# Substitutions in a minibinder against the Nrd1 CID domain

A helical tyrosine stands out in this site on the CID domain of Saccharomyces cerevisiae Nrd1, with a serine-rich loop to one side and a patch of methionine, isoleucine and arginine to the other.

Target sequence: MQQDDDFQNFVATLESFKDLKSGISGSRIKKLTTYALDHIDIESKIISLIIDYSRLCPDSHKLGSLYIIDSIGRAYLDETRSNSNSSSNKPGTCAHAINTLGEVIQELLSDAIAKSNQDHKEKIRMLLDIWDRSGLFQKSYLNAIRSKCFAMD

Starting minibinder, 71 residues: PSRAHRLRVEAELRIDRIQLAQAKKELQDEINAGGGDDGGDYNYDLVPLILYLTDSIESLEEYYQRVFVNN

Computed backbone of the complex, before any changes:
Amino acid sequence: MQQDDDFQNFVATLESFKDLKSGISGSRIKKLTTYALDHIDIESKIISLIIDYSRLCPDSHKLGSLYIIDSIGRAYLDETRSNSNSSSNKPGTCAHAINTLGEVIQELLSDAIAKSNQDHKEKIRMLLDIWDRSGLFQKSYLNAIRSKCFAMD
Amino acid sequence: PSRAHRLRVEAELRIDRIQLAQAKKELQDEINAGGGDDGGDYNYDLVPLILYLTDSIESLEEYYQRVFVNN
């Protein structure tokens, strides 16, 4: 009962991005992230929803979908580093959430880069650098995307 | 568009602008304290925050102009 109500609030916040032409709001991203940290036990539902959002959102919203993934992903990563007992791949853990995102991030990045204008592509490139420094995703995944989508500079 | 909705968007913009200015100042202060050549130990959470807030303000400014000013 409470879990369903909490999830509906997350869905409603995510749907609210449709009002914005570029689908980006820092306060709404923070709201989603705070919610995700408060409901780690349902991370699989949360992660599945933001993955589906990234796949299905309009071209203009692809960058914003990656910002949502970044914010929640790095928040969960910080949780794993603050809690030495969270190394399991069990559902309902931050580690499981990060693993799930890692399994699809190359698909999501390829899709977003292909569908984004040049300004948004540059911001996706900046995001790859952020992920390199944070360690959110494996460097090999990110380097494959750089080679495939941005050509060697 | 209702007055209450307009005020909510204006408040969201104001908050984003304040937070962006604060994040930029914090990052600059960390860079200055590190001498400008230490890239490894800065609070790198500030970089994506600045990125989101910059884009958020741009997005909300477009929405505001389209819905409340140019309509």

All structures and binding outcomes here were computed, and none was measured.

The binder's second helix supplied most of the starting interface. Its Leu51, Tyr52 and Asp55 gathered around that tyrosine, target Tyr67, while Glu12 reached from the binder's first helix to target Arg28. In each round, a script made substitutions in the incumbent, meaning the best design so far, and the variant was judged against it.

## Round 1: Y52D

Binder Tyr52 lay against target Ile29, Tyr67 and Ser71, hydrogen bonding to Asp70 and nearby backbone. With Y52D, predicted binding was probably down, and the incumbent stayed.

The binder shifted, and Asp52 met target Ile130 and formed a salt bridge with Arg133. A carboxylate may have been unwelcome near target Asp70.

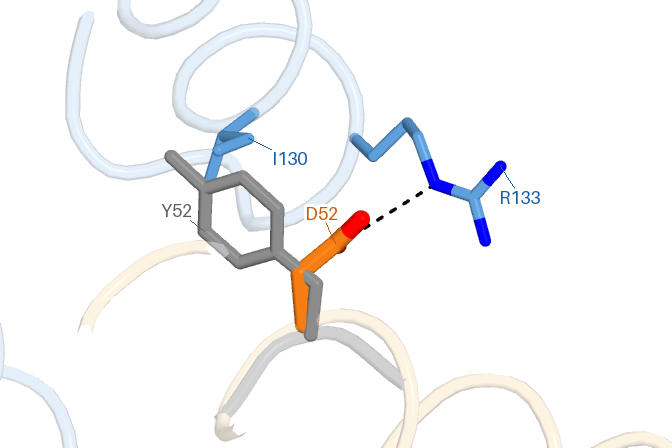
Y52D with the old binder overlaid on the new pose, showing the old side chain in gray, the new in orange, and target Ile130 and Arg133 in blue. In every panel, a dashed line is a polar contact in that particular model; the discussion ignores those that don't recur across predictions.

## Round 2: Y52I

Y52I replaced the same tyrosine, and its hydrogen-bonding hydroxyl, with a branched hydrocarbon. The predicted outcome was a large gain, and this variant became the incumbent.

Ile52 touched only target Tyr67. A compact hydrophobe plausibly fitted better, and the tyrosine's hydrogen bonds may not have repaid the cost of stripping water from the polar groups involved.

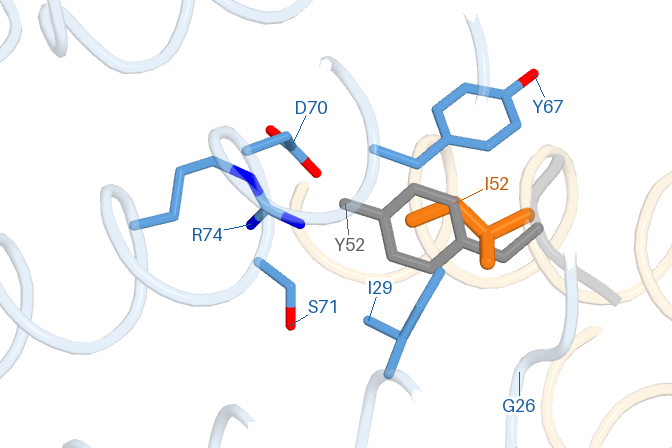
Y52I among target Ile29, Tyr67, Asp70 and Ser71.

## Round 3: D16S, L51A and S56N

Binder Asp16, on the first helix, hydrogen bonded to the backbone of target Ser27, and binder Ser56 to that of Gly26. Binder Leu51 contacted target Tyr67, Lys123 and Met126. When all three were substituted, modelled binding went far down, and the set was dropped.

In a different pose, Ser16 had no lasting partner, Ala51 met target Ile130, and Asn56 bonded to target Arg133. Removing several anchors together may have released the original arrangement.

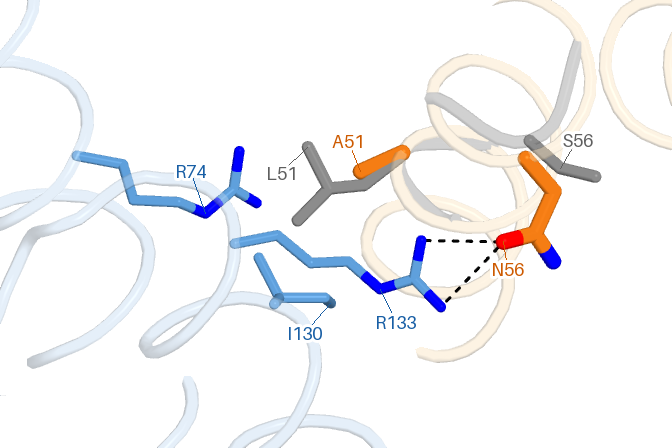
L51A and S56N near target Arg74, Ile130 and Arg133, with the old binder overlaid on the new pose.

## Round 4: D45R

Binder Asp45, early in the second helix, formed a salt bridge with target Arg74 but sat near the like-charged Asp78. Given D45R, expected binding was essentially unaltered, so the aspartate stayed.

Arg45 only grazed target Arg74, and binder Tyr44 replaced Val47 against target Ile130. Losing both an attraction and a repulsion may have evened out.

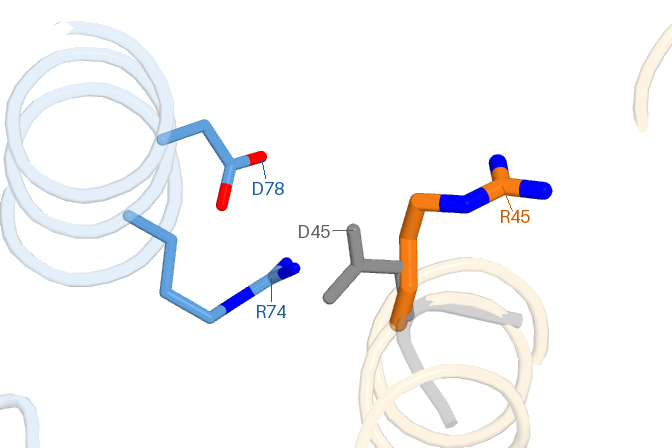
D45R beside target Arg74 and Asp78.

## Round 5: L53V

Binder Leu53, in the second helix, only brushed target Gly26. For the L53V variant, predicted affinity improved slightly, and the valine was carried forward.

Val53 made no persistent contact with the target, so the contacts did not explain the gain.

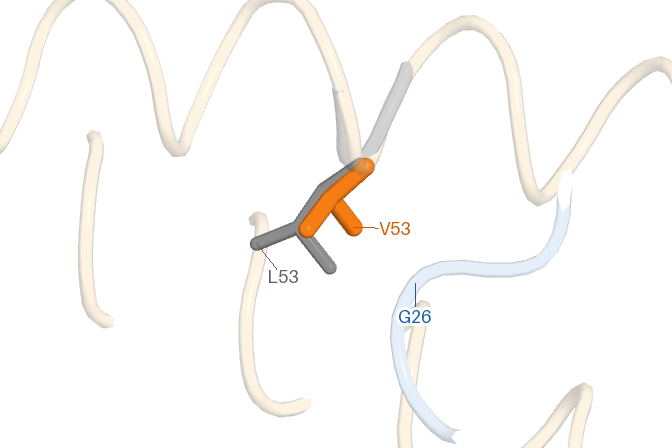
L53V near target Gly26.

## Round 6: G40I, Y44P and E58A

In the binder's loop, Gly40 had no regular partner and Tyr44 leaned on and hydrogen bonded to target Arg133. Binder Glu58, in the second helix, skimmed target Lys123. The computed verdict was a slightly improved binder, and all three substitutions were kept.

Ile40 now rested on target Arg133, while Pro44 and Ala58 made no steady contact. A stiffer loop or alanine's preference for helices could have helped, but the effects were not separable.

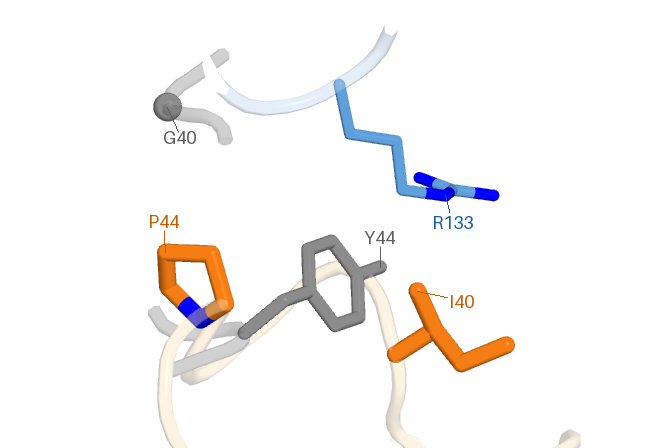
Y44P and G40I around target Arg133.

## Round 7: S59D

Binder Ser59, in the second helix, hydrogen bonded to target Ser22 and the backbone of Ile24. S59D left predicted binding flat against the incumbent and was not adopted.

Asp59 bonded to the backbone of target Ser22, Gly23 and Ile24, and binder Asp37 gained a salt bridge with target Arg133. Backbone amides suit a carboxylate, but desolvating the charge perhaps cancelled the benefit.

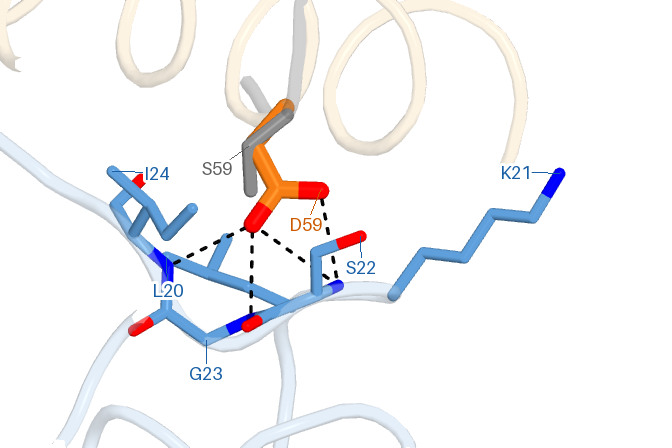
S59D along the target loop from Leu20 to Ile24.

## Round 8: L51V

L51V shortened the binder side chain that spanned target Tyr67, Lys123 and Met126. The modelled outcome was a wash, and leucine remained.

Val51 lost target Tyr67 but kept Lys123 and Met126, while binder Glu12 traded hydrogen bonds for packing against target Ser27. A smaller aliphatic group apparently sufficed at position 51.

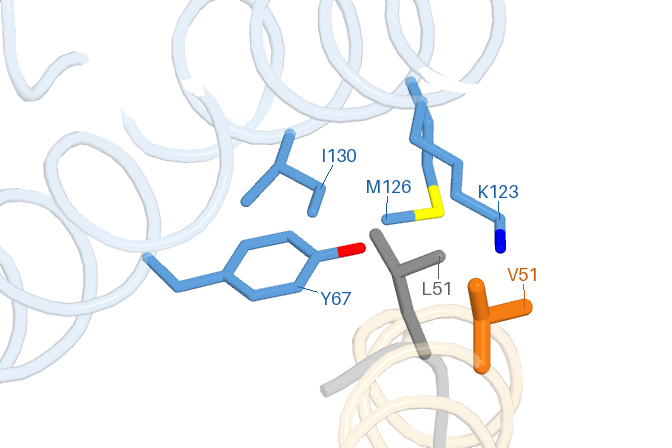
L51V with target Tyr67, Lys123, Met126 and Ile130.

## Round 9: I52Y

Binder Ile52 sat against target Tyr67. When I52Y restored the starting residue, predicted binding went down, so isoleucine was retained.

Tyr52 reached target Ile29, Tyr67, Asp70 and Ser71, with hydrogen bonds to Asp70, Arg74 and the Ser71 backbone. Binder Glu12 lost its bond to target Ser25. As in round 2, the richer network seemed not to repay the cost of accommodating a large, partly polar side chain.

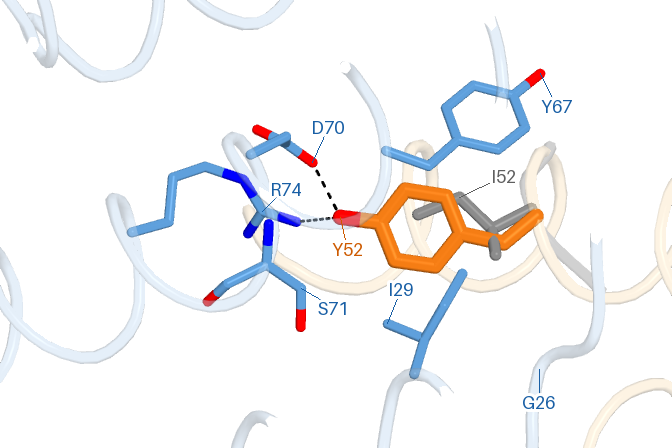
I52Y among target Ile29, Tyr67, Asp70, Ser71 and Arg74.

## Round 10: P48V

Binder Pro48, in the second helix, nestled against target Arg74 and Ile130. Given P48V, binding was expected to be about unchanged, and the incumbent stood.

Val48 kept both partners, which suggested that another small nonpolar residue could do the same job.

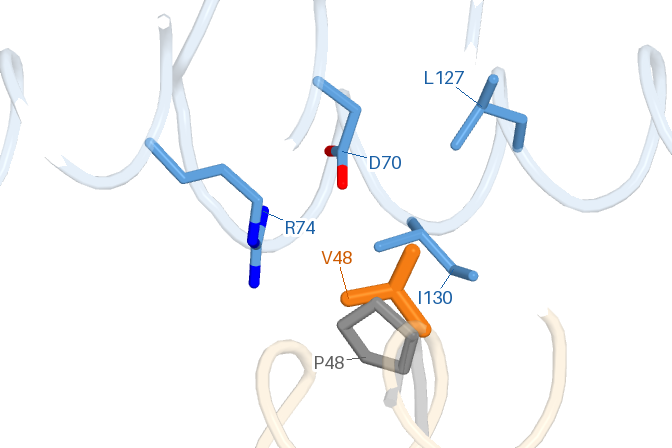
P48V near target Asp70, Arg74, Leu127 and Ile130.

## Round 11: P48A, S56A and S59D

Binder Pro48 touched target Arg74 and Ile130, while binder Ser56 and Ser59 hydrogen bonded along the target stretch from Ser22 to Gly26. For this variant, computed affinity probably declined, and it was set aside.

Ala48 lost target Arg74, Ala56 lost the bond to target Gly26, and Asp59 engaged the loop backbone. Binder Glu12 also lost its salt bridge. Since S59D alone had been neutral, the alanines were likelier causes, though neither was isolated.

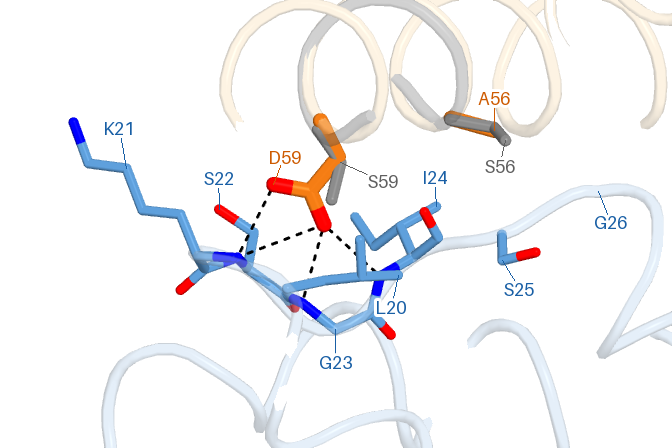
S59D and S56A beside target Leu20 through Gly26.

## Round 12: D45Q, D55Y and Y63N

Along the binder's second helix, Asp45 paired with target Arg74, Asp55 bonded to target Tyr67 and Lys123, and Tyr63 covered target Asp19 and Leu20. The predicted verdict was a severely impaired binder, and nothing was kept.

The variant could not be placed reliably, so its contacts were unreadable. Lost salt bridges, crowding at position 55 or lost aromatic packing could each have contributed.

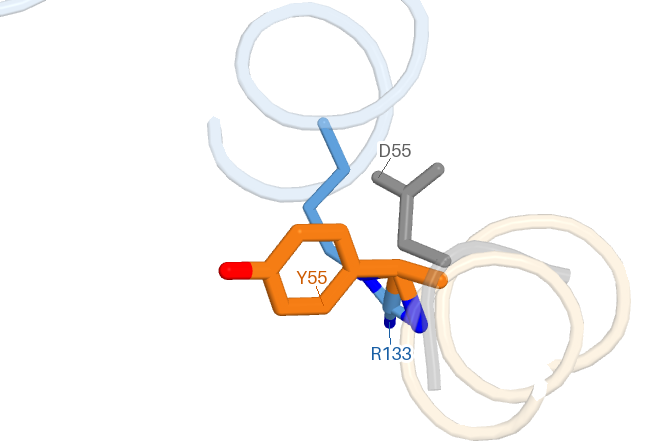
D55Y and target Arg133, with the old binder overlaid on the new pose.

## Round 13: P48A, I52Y and S59D

Binder Pro48 met target Arg74 and Ile130, Ile52 met target Tyr67, and Ser59 held the target loop. With all three replaced, predicted binding was flat, and the incumbent stayed.

Ala48 kept only target Ile130, Tyr52 rebuilt its polar network, and Asp59 bonded to the loop backbone. Binder Pro44 gained contact with target Arg133 and Ser134. The tyrosine penalty of round 9 thus seemed to depend on context, though the contacts did not establish what offset it.

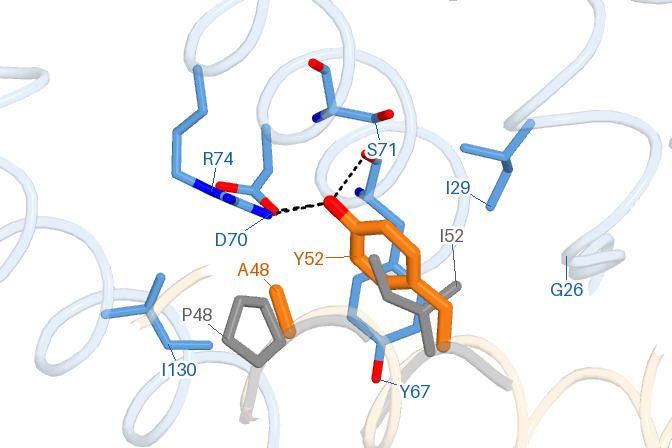
I52Y and P48A with target Tyr67, Asp70, Arg74 and Ile130.

## Round 14: L60F

Binder Leu60, in the second helix, rested against target Leu20. The modelled outcome for L60F was a large loss, and it was discarded.

Phe60 touched target Leu20 and Ser25, but farther along the helix, binder Asp45, Val47 and Leu51 lost target Arg74, Ile130 and Lys123, respectively. The larger ring may have levered the helix out of its seat.

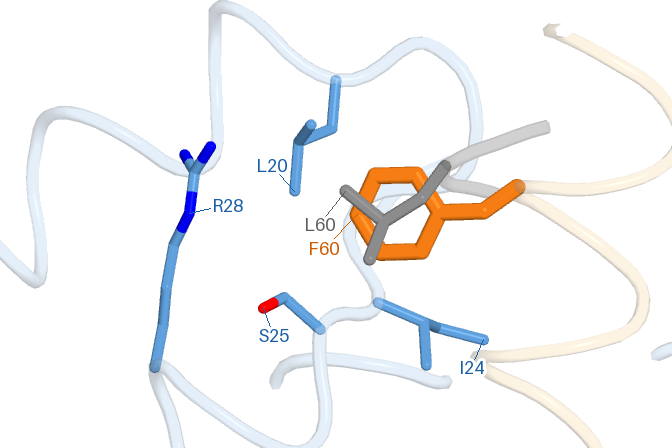
L60F beside target Leu20, Ile24, Ser25 and Arg28.

## Round 15: D16N

In this incumbent, binder Asp16 made only glancing contact with target Gly26 and Ser27. When D16N was made, predicted binding went sharply down, so aspartate remained.

No dependable pose emerged, and such light contacts did not explain the drop. One possibility is that the negative charge complemented the start of the target helix, where backbone amides and Arg28 make for positive surroundings.

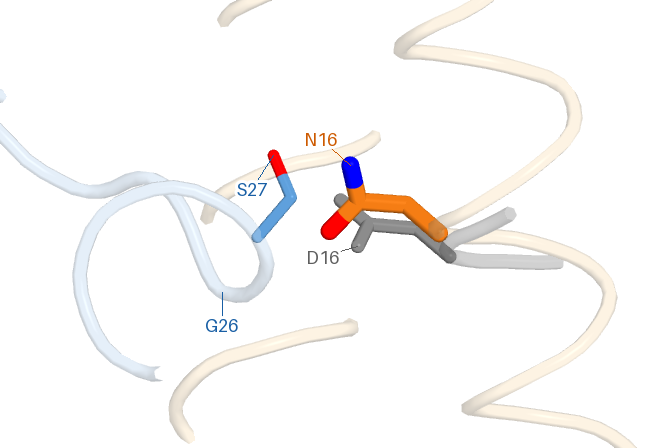
D16N near target Gly26 and Ser27.

## Round 16: I40G, P48V and S59D

Binder Ile40 lay on target Arg133, Pro48 on target Arg74 and Ile130, and Ser59 on the target loop. Given these substitutions, expected binding was diminished, and the incumbent held.

Gly40 lost contact, Val48 kept only target Ile130, and Asp59 bonded to the loop backbone. Binder Asn43 and Pro44 took up target Arg133, while binder Asp45 lost its salt bridge. P48V and S59D had each been neutral alone, which pointed to I40G, although a combined effect remained possible.

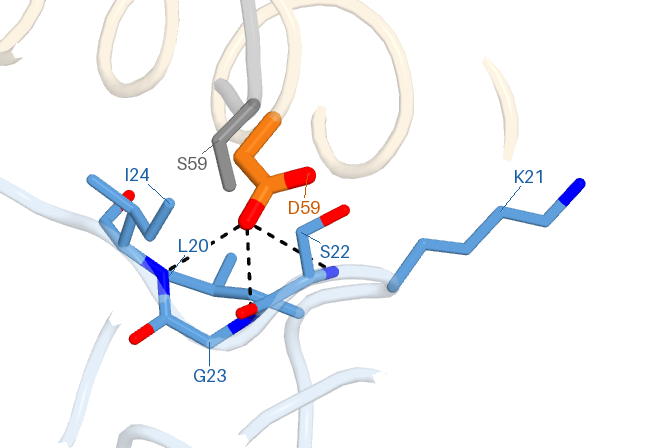
S59D against target Leu20 through Ile24.

## Round 17: D45E, L51F and S59T

Binder Asp45 paired with target Arg74, Leu51 fitted against target Tyr67, Lys123 and Met126, and Ser59 bonded to target Ser22 and Ile24. For this variant, predicted affinity declined steeply, and it was rejected.

Its placement was too uncertain to assign contacts. Every substitution added bulk, so crowding was plausible, but none could be singled out.

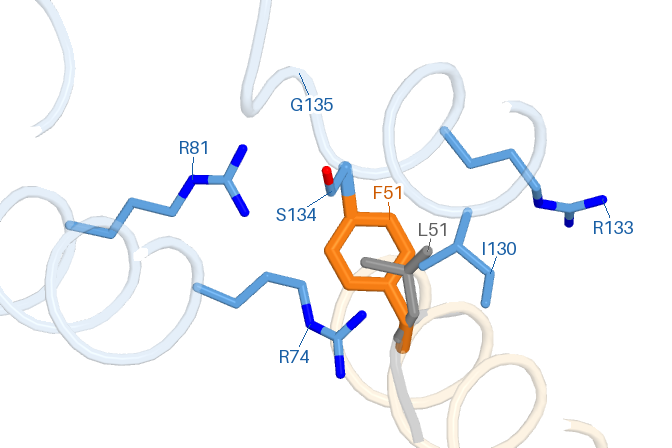
L51F near target Arg74, Arg81, Ile130 and Arg133, with the old binder overlaid on the new pose.

## Round 18: E12Y, D41Q and P48W

Binder Glu12 bonded to target Ser25, Ser27 and Arg28, Asp41 in the binder's loop paired with target Arg133, and Pro48 touched target Arg74 and Ile130. The computed verdict was a greatly impaired binder, which was not kept.

Tyr12 merely leaned on target Ser27, and Gln41 had no stable partner. Trp48 spread across target Tyr67, Asp70, Leu127 and Ile130, while binder Leu51 lost Tyr67. The broken salt bridges, the bulky indole or both may have been responsible.

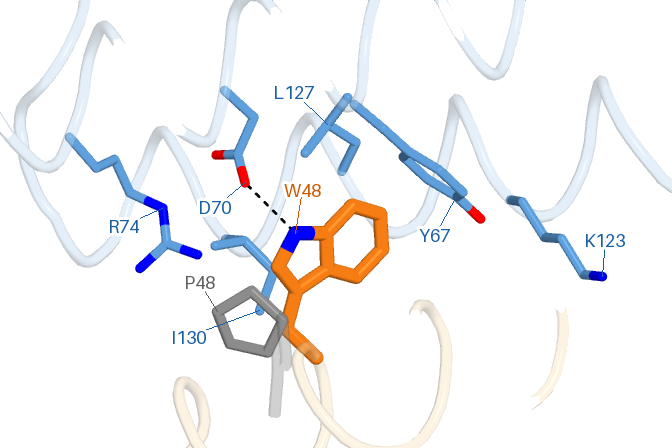
P48W among target Tyr67, Asp70, Leu127 and Ile130.

## The resulting design and the target's preferences

The best design came from round 6 and carried G40I, Y44P, Y52I, L53V and E58A. It was predicted to bind far better than the start, with a confidently modelled interface.

Final sequence: PSRAHRLRVEAELRIDRIQLAQAKKELQDEINAGGGDDGIDYNPDLVPLILIVTDSIASLEEYYQRVFVNN

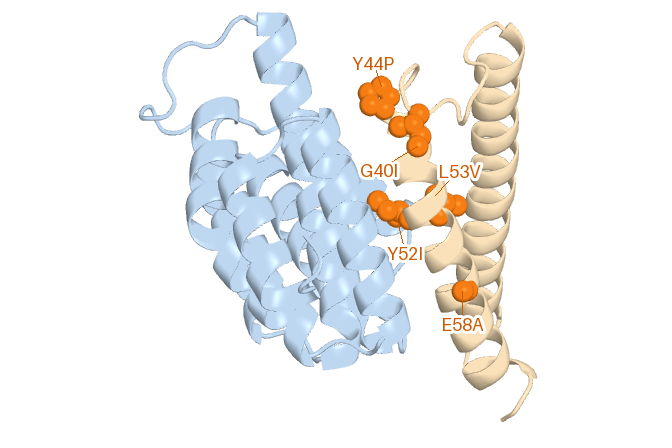
The whole final complex, with the target in pale blue, the binder in pale orange and side chains that differ from the start as orange spheres.

The predictions favored compact aliphatic residues at the center of the interface. Isoleucine at binder position 52, against target Tyr67, gave the clearest gain. Position 51 accepted leucine or valine, and position 48 accepted proline or valine beside target Ile130. At the edges, the predictions favored binder Leu60 against target Leu20 and, less certainly, binder Ile40 against target Arg133.

Around that center, the favored design kept acidic and small polar groups. Binder Asp16 had the most direct support, since even asparagine was a poor replacement. Binder Glu12, Asp41, Asp45 and Asp55 paired with target Arg28, Arg133, Arg74 and Lys123, respectively, although position 45 tolerated arginine and the others were changed only in combinations. Binder Ser56 and Ser59 bonded to target backbone, with aspartate an even trade at 59 on its own.

The predictions argued against phenylalanine at binder position 60, removing the charge at 16, and probably aspartate at 52, where tyrosine also usually fared worse than isoleucine. They likewise disfavored combinations that added bulk while removing salt bridges. Extra contacts alone were a poor guide to better predicted binding.